Designing a nanobody against an NAD(P)H-dependent oxidoreductase from Actinomadura

The most distinctive feature of this site is a tryptophan near the start of the target's chain. It is a broad, flat, mostly apolar surface, and a binder can cover it with several side chains at once. The target is an NAD(P)H-dependent oxidoreductase from Actinomadura, and the binder is a nanobody, a single antibody domain that reaches its target mainly through three loops, CDR1, CDR2 and CDR3. Both the structures and the binding effects described here are computed predictions; nothing has been measured. Residues are numbered sequentially along each chain shown.

Target sequence: MEDRWSALAQSAARREGPKVRIAIIITGAADHADRAVAEWLAGRVHARGDAEVDLLDLGAACLPDRPAAHLPTPPAVRDLTPWLGAANGFLLVLPGTPPDQVRRAVSWCGDCWRAKPVGLIWYGVVPDAEGEVCALEVRSLLDSVGAVTIGEAVRFADSDRSGQADLMLAELVSRAREVPDTPCTAETPLE

Starting nanobody: QVQLQESGGGLVQAGGSLRLSCAAAGRTEYIVQMGWFRQAPGKEREFVGTMYWITGSTYYADSVKGRFIISRDNAKNTVYLQMNSLKPEDTAVYYCAADTIFNGKYDDPDYWGQGTQVTVSS

Predicted structure:
């Protein structure tokens, strides 16, 4: 087991019992708005003391579209897969539009999401109707690979975002504890 | 890649103060947080405190809360650890550390400095 800062920092919180690993996923906003939300979420997970956090920037991953032809797994996919596989659950930090990077990560790494809980955090200012369309698209995509989209999404613009996040995190961590530690692979699906 | 360089360690009397510095170089745009760990002889490395990079939020181990303050200089990519009311039990090698966001390559996201000795005499 690697000597990870996040594991060392979380063990200093002195919580008992097995810990789960949550990946907070951003898509690489140029103004770092998504990173600020991710840091805020990481702080709330830290305050709980019962889960470890990794941050993943899918924008930086530079995943290609998956071709119709069966080709060797790209290096970008192979580099991302261990991080997705290690997570017991996910927090997706979403803008107001369907992110290509999320679709690509699901397309290439579908096994890494299977049976895992996923919480959605919505940032940015978008009309409610467009936000609802984006949320439905993401839920449909995650459902297609067997992920379990949990509860109500957190709207970062809401004044009650902390209460929303605490409820979501409680469900996320609870469900993540039920996920077996089974590594996923980026290699070609068996069937 | 990120390179970390600590400075500011030394000998200080109990009750005194000391400020450590850690300068980051290289691919610093991927830093999520920078912080401090310490290791006394014969003991495991322990968390001291951290600062998240974009928001500036700080978190501290209980043993140092109220005595240690983490701050930074954005222009220099430098994080500081102001250590006040030092006790002999604070004697350790202090390590600067940075945690990075996954940025497209499968590497260990954690970067460590070489450490700087802090000795608190009674």
């Amino acid at each position: 087991m690697e000597d990870r800062w996040s594991a060392l920092a979380q063990s200093a919180a002195r919580r008992e019992g097995p810990k789960v690993r949550i990946a907070i996923i951003i898509t690489g906003a140029a103004d770092h708005a998504d990173r600020a939300v991710a840091e805020w979420l990481a702080g709330r997970v830290h305050a709980r003391g019962d889960a470890e956090v990794d941050l993943l920037d899918l924008g930086a991953a530079c995943l290609p579209d998956r071709p119709a032809a069966h080709l060797p797994t790209p290096p970008a996919v192979r580099d991302l897969t261990p991080w997705l596989g290690a997570a017991n659950g996910f927090l997706l930090v979403l803008p107001g539009t369907p992110p290509d990077q999320v679709r690509r990560a699901v397309s290439w790494c579908g096994d890494c999401w299977r049976a895992k809980p996923v919480g959605l955090i919505w940032y940015g200012v978008v009309p409610d109707a467009e936000g609802e369309v984006c949320a439905l698209e993401v839920r449909s995509l995650l459902d297609s690979v067997g992920a379990v989209t949990i509860g109500e999404a957190v709207r970062f613009a809401d004044s009650d975002r902390s209460g929303q996040a605490d409820l979501m995190l409680a469900e996320l961590v609870s469900r993540a504890r039920e996920v077996p530690d089974t590594p996923c692979t980026a290699e070609t699906p068996l069937e | 890649q990120v390179q970390l360089q600590e400075s500011g360690g030394g000998l200080v009397q109990a009750g005194g103060s000391l400020r450590l510095s850690c300068a980051a170089a290289g691919r610093t745009e991927y830093i999520v947080q920078m912080g401090w760990f310490r290791q006394a002889p014969g003991k495991e490395r322990e968390f001291v405190g951290t600062m998240y990079w974009i928001t500036g939020s700080t978190y501290y181990a209980d043993s140092v809360k109220g005595r240690f303050i983490i701050s930074r200089d954005n222009a220099k990519n430098t994080v500081y650890l102001q250590m006040n009311s030092l006790k002999p039990e604070d004697t350790a090698v202090y390590y600067c550390a940075a945690d990075t966001i996954f940025n497209g390559k499968y590497d260990d996201p954690d970067y460590w400095g070489q450490g700087t000795q802090v000795t608190v005499s009674s």

The tryptophan is the target's W5. In the starting model, the binder's Q33, F37, T50, A97, D99 and D110 all pack against it. Nearby, the binder's CDR2 lies along the target helix carrying R35, E39 and G43, while F102 in CDR3 pairs backbone to backbone with the target strand at L55 and D57 and presses its ring towards L80 and W83. Each mutant below starts from the current lead, the best design so far. Try to guess each outcome from the mutations before reading on.

The first mutant is D99R+N103G, both in CDR3. Predicted affinity decreases sharply, and the current lead stays. D99 packs on the target's W5, and N103 only grazes A60 and A61. In the mutant, neither residue is placed with confidence, so the contacts cannot explain the loss or divide it between the two mutations.

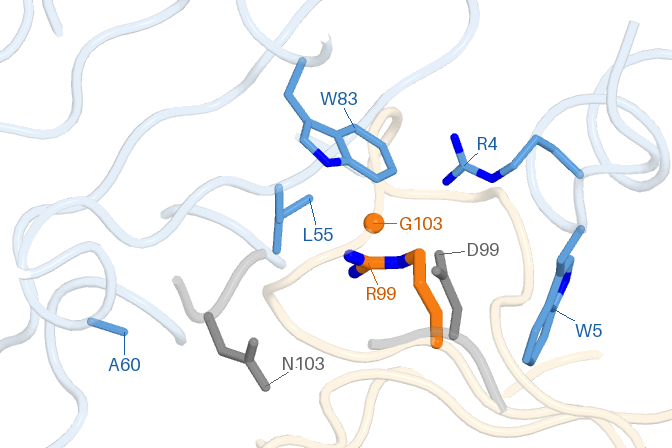
D99R and N103G laid onto the earlier design's pose, with the old side chains in gray, the new ones in orange and the target's R4, W5, L55, A60 and W83 in blue. Only one of the repeated predictions is pictured each time, with dashes for its possible hydrogen bonds; only those that persist from model to model count as bonds in the text.

Next comes Y59G+F102L+G104A, with one mutation in CDR2 and two in CDR3. Predicted affinity again falls by a large margin, so the lead is unchanged. Y59 packs on the target's G43 and H46, F102 fills the space around L56, A61, L80 and W83, and G104 lightly touches A60, A61 and D79. The model loses its confident placement of the binder. A likely reason is lost aromatic surface, since glycine has no side chain and leucine has no ring, but the three mutations are not separated.

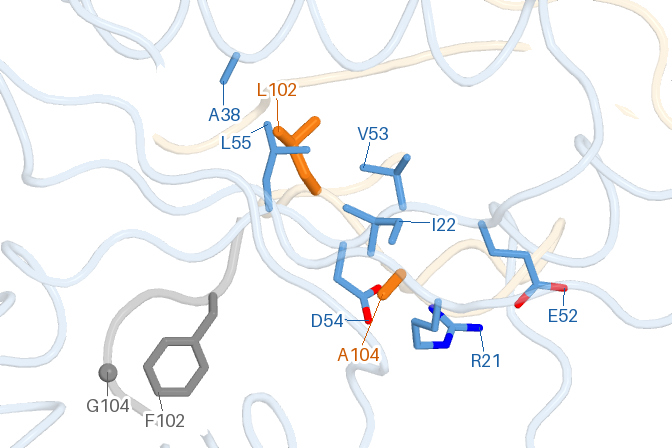
F102L and G104A laid onto the earlier design's pose, near the target's R21, I22, A38, E52, V53, D54 and L55.

G35F+Y52H+K105N changes all three CDRs. This mutant also shows a large decrease in predicted affinity, and it is not carried forward. G35 sits lightly against W5, Y52 packs on the target's E39 and A42, and K105 lies at the edge near D79. None of the replacements has a reliable position. One inference is that phenylalanine is too bulky where a glycine sat, though the other two mutations may contribute.

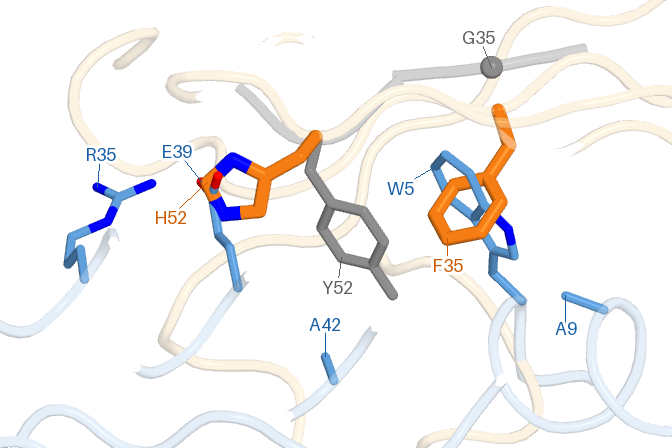
Y52H and G35F laid onto the earlier design's pose, with the target's W5, A9, R35, E39 and A42.

In N103I+D110E, both mutations are in CDR3, and the second keeps the negative charge. Predicted affinity drops steeply all the same, and the current lead remains the starting design. D110 forms a salt bridge with the target's R4, and its side chain hydrogen-bonds to the backbone of W5. Glutamate is one carbon longer, which may spoil that fit, but the mutant's pose is too uncertain to show it, and N103I is a second possible cause.

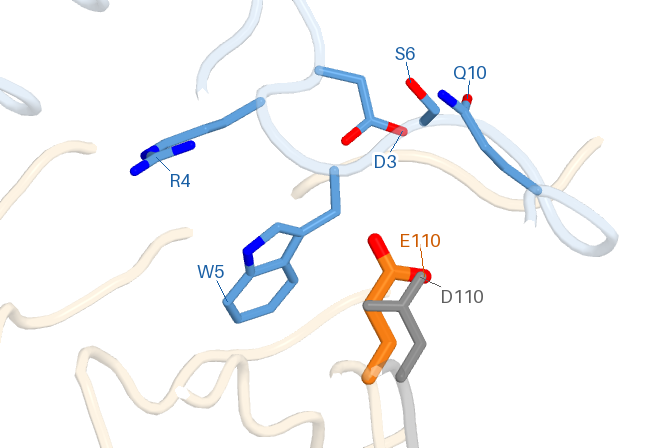
D110E, near the target's D3, R4, W5, S6 and Q10.

A97G+F102Y trims one CDR3 side chain and adds a hydroxyl to another. Predicted affinity increases, and this mutant becomes the current lead. G97 now only brushes W5, where A97 packed on it. Y102 keeps the backbone pairing with L55 and D57 and the packing on L56, A61, L80 and W83, and its side chain gains a hydrogen bond to the backbone of L80. That new polar contact, made without giving up the aromatic ring, is the likeliest source of the gain, although A97G is not tested alone.

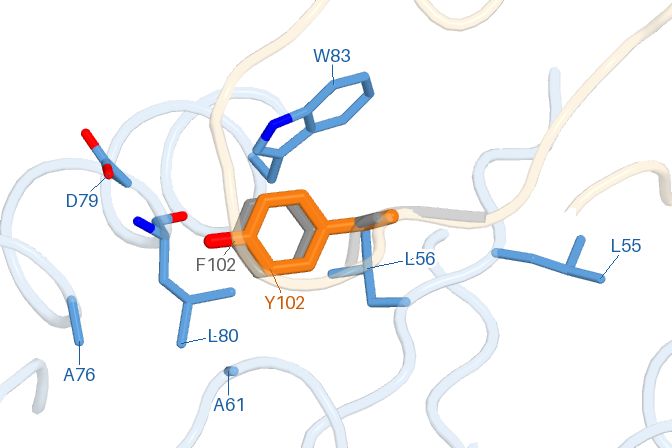
F102Y, with the target's L55, L56, A61, A76, D79, L80 and W83.

With G97W+N103Y, two large aromatic residues enter CDR3. Predicted affinity decreases, so the lead holds. W97 makes no steady contact with the target, and Y103 touches A60 no more firmly than N103 did. Meanwhile Q33 and D99 lose their packing on W5, and F47 loses its packing on A9. The pattern suggests that the added bulk disturbs its neighbors instead of covering the target's tryptophan.

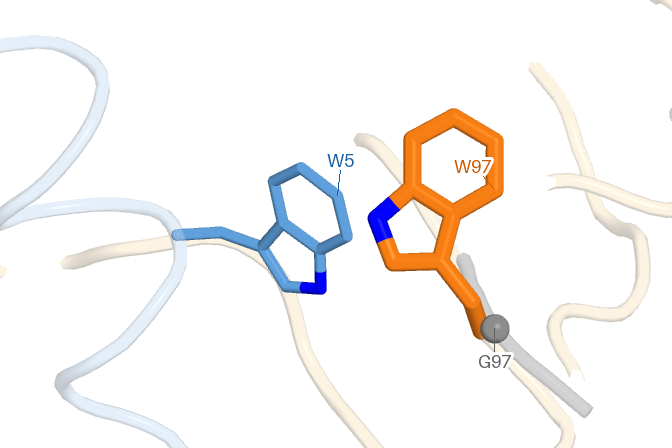
G97W, near the target's W5.

D99K+Y106P reverses a charge and removes an aromatic ring, both in CDR3. Predicted affinity increases, and both mutations are carried forward. K99 forms a salt bridge with the target's D54, and its side chain hydrogen-bonds to the backbone of V53, although it also lies near the like-charged R4. P106 keeps contact with D79 but gives up P82 and W83. In CDR2, Y59 gains a side-chain hydrogen bond to the backbone of G43, while T55 loses one to E39. The pairing of opposite charges at D54 probably helps. Since D99R in the first mutant also brought a positive charge, charge alone does not decide the outcome here.

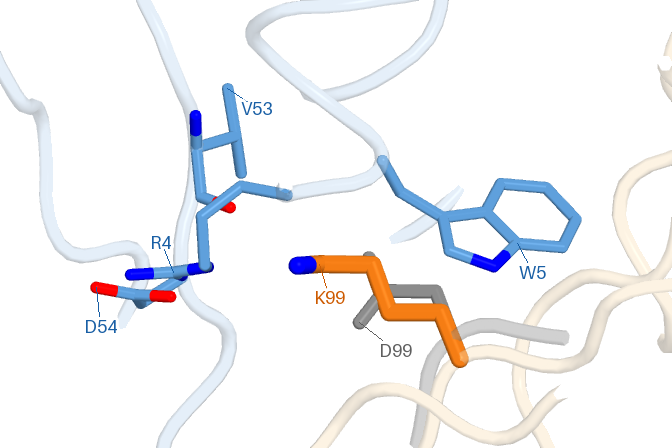
D99K, with the target's R4, W5, V53 and D54.

V32T+W53L+P109L places one mutation in each CDR. Predicted affinity increases once more, giving a new current lead. T32 still packs on L55 but leaves R35. L53 keeps the hydrogen bond from its backbone to E39, a contact that does not depend on the side chain. L109 packs on both D54 and W83, where P109 reached only W83. K99 loses its bond to the V53 backbone, and P106 loses D79. The wider apolar contact of L109 may be what pays for these losses, but the mutations arrive together.

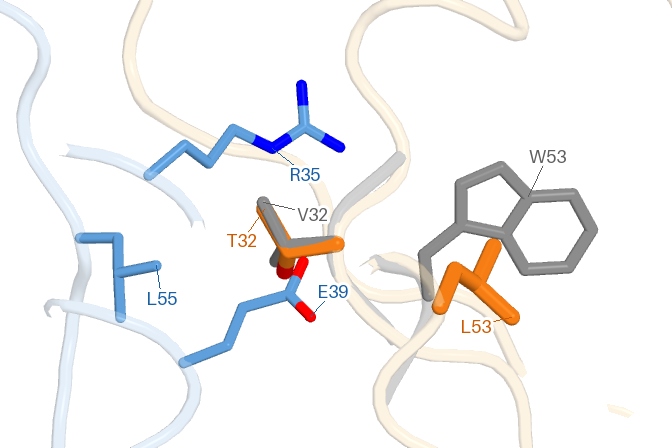
V32T and W53L, near the target's R35, E39 and L55.

The mutant G97T+K99H+L109A alters three CDR3 positions. Predicted affinity decreases sharply, and the lead is kept. H99 hydrogen-bonds to D54 but no longer forms the salt bridge or packs on W5. A109 still meets W83 but not D54, and T97 has no steady contact. The whole pose shifts: Q33 and F37 come away from W5, and the backbone of E29 loses its bond to R35, while T55 regains a bond to E39. Shorter side chains at 99 and 109 plausibly weaken the grip around D54.

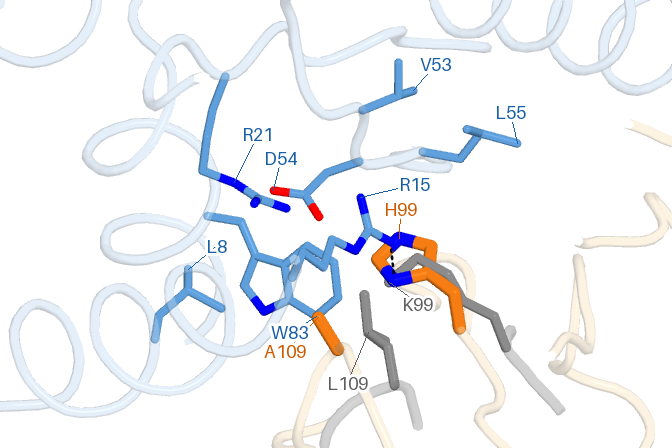
K99H and L109A, with the target's L8, R15, R21, V53, D54, L55 and W83.

Q33R+I54L changes CDR1 and CDR2. Predicted affinity decreases, and the current lead stands. Q33 packs on W5, whereas R33 leaves it and only lightly touches H46 and V53. L54 keeps its backbone bond to E39 and its packing on R35 and A36, but not its packing on E39. R45 also leaves L8, and T55 no longer packs on E39. The lost cover on W5 is a reasonable explanation, though I54L could share the blame.

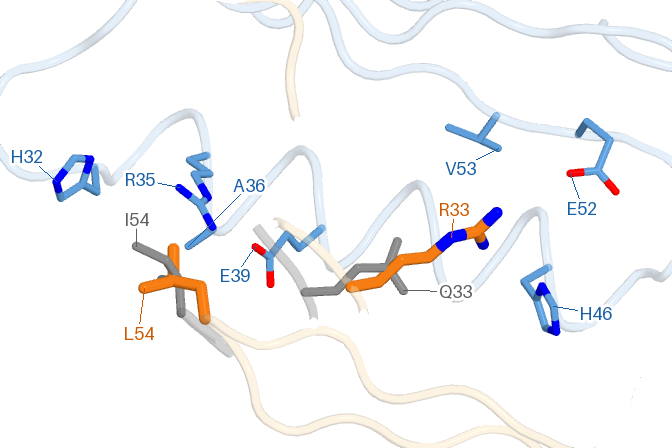
I54L and Q33R, near the target's H32, R35, A36, E39, H46, E52 and V53.

T32K+Q33Y makes two neighboring changes in CDR1. There is a large drop in predicted affinity, and neither mutation is kept. In the lead, T32 packs on L55 and Q33 on W5; in the mutant, neither new residue can be placed with confidence. A lysine at 32 may suffer from the positive charge of the target's nearby R35, but the model cannot separate this from the effect of the tyrosine.

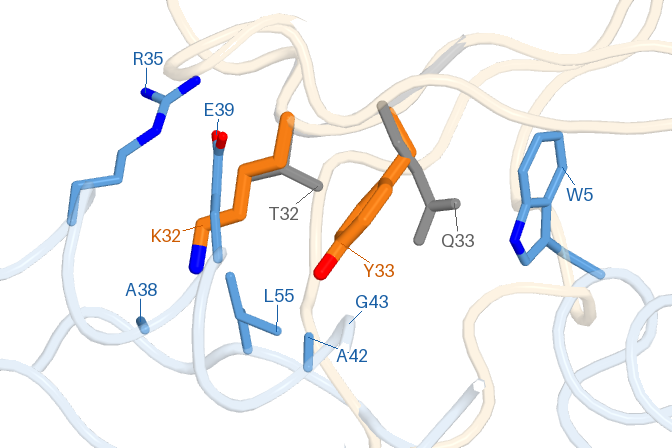
T32K and Q33Y laid onto the earlier design's pose, with the target's W5, R35, A38, E39, A42, G43 and L55.

G35S+Y52F+I101L is a conservative set, with one mutation in each CDR. Predicted affinity stays about the same, so the current lead is not replaced. L101 packs on I26, L55, L56 and D57 just as I101 does. F52 trades E39 for H46 while holding A42 and G43, and S35 loses a light touch on W5. Elsewhere, K99 regains its bond to the V53 backbone, while D110 loses its bond to the W5 backbone. Similar size and apolar character probably explain why L101 fits.

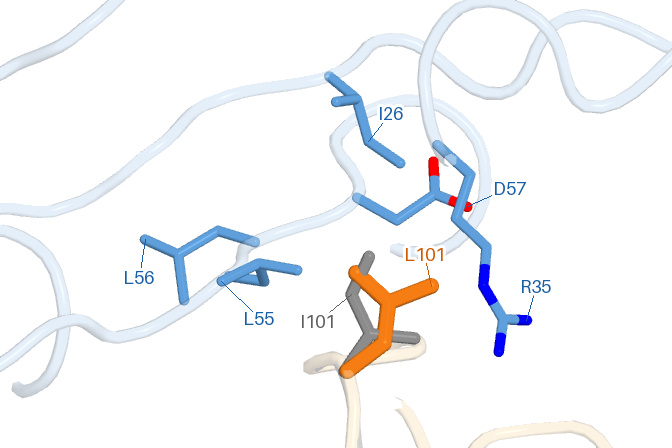
I101L, near the target's I26, R35, L55, L56 and D57.

In L53E+G104R, two charged side chains enter, one in CDR2 and one in CDR3. Predicted affinity falls heavily, and the lead is unchanged. E53 keeps its backbone bond to E39, and R104 moves from the light contacts of G104 to pack on C62. P106 regains D79, but T55 stops packing on E39. Placing a glutamate beside the target's E39 brings like charges together, a plausible cost, though the arginine may matter as much.

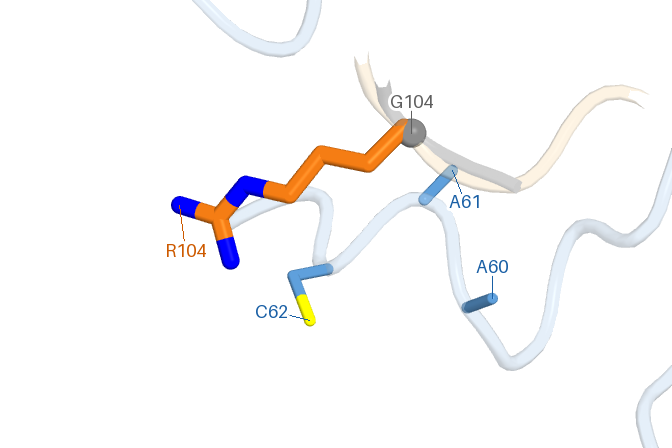
G104R, with the target's A60, A61 and C62.

Y52S+Y102L+D110R removes two aromatic rings and reverses a charge. Predicted affinity decreases by a wide margin, leaving the current lead in place. Y52 packs on E39, A42 and G43; Y102 pairs with the strand and bonds to the L80 backbone; D110 bonds to the W5 backbone. None of the replacements has a confident position. Leucine can offer neither the ring nor the hydroxyl of Y102, which likely hurts, but the effects remain entangled.

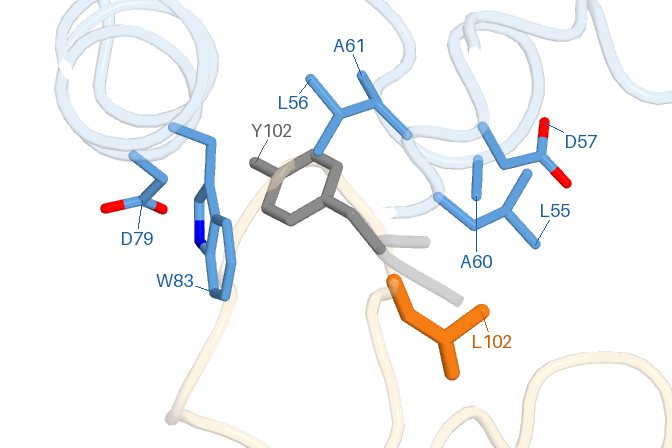
Y102L, near the target's L55, L56, D57, A60, A61, D79 and W83.

E29S+A98M alters CDR1 and CDR3. Predicted affinity decreases, and the current lead is retained. S29 keeps the backbone bond to R35, and M98 grazes W5 as lightly as A98 did. The contacts give no explanation for the loss.

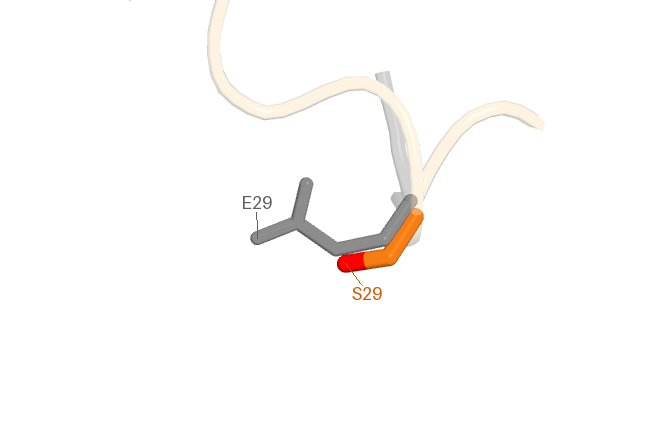
E29S, where no target residue is close enough to be drawn.

The overall best is therefore the lead that has stood since V32T+W53L+P109L. It combines those mutations with A97G, F102Y, D99K and Y106P. Its predicted affinity is far higher than that of the starting design, and its interface is modelled with confidence.

Final nanobody: QVQLQESGGGLVQAGGSLRLSCAAAGRTEYITQMGWFRQAPGKEREFVGTMYLITGSTYYADSVKGRFIISRDNAKNTVYLQMNSLKPEDTAVYYCGAKTIYNGKPDDLDYWGQGTQVTVSS

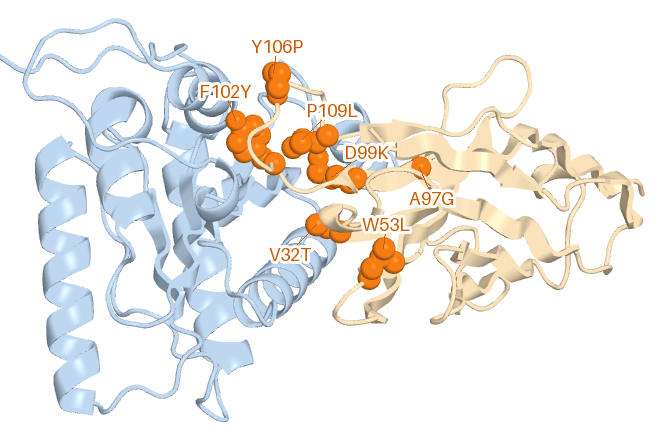
The whole final complex, with the target in pale blue, the binder in pale orange and the side chains that differ from the start as orange spheres.

What does this target want from a binder? The predictions favor an aromatic residue at 102, best as tyrosine, which fills the space near L80 and W83 and bonds to the L80 backbone; leucine there appears only in mutants that lose badly. At 99 they favor lysine, which can pair with D54, while arginine and histidine both come in losing combinations. Leucine suits 109, beside D54 and W83, and at 101 either isoleucine or leucine seems to serve. Around W5, the predictions favor glutamine at 33, aspartate at 110 and a small residue at 97. Along the helix, tyrosine at 59 and a tyrosine or phenylalanine at 52 look suitable, with uncharged residues at 32 and 53. The main things to avoid are bulk at 97, extra positive charge near R35 and extra negative charge near E39. Most of these warnings come from mutations tested together, so they are best treated as hypotheses to test one at a time.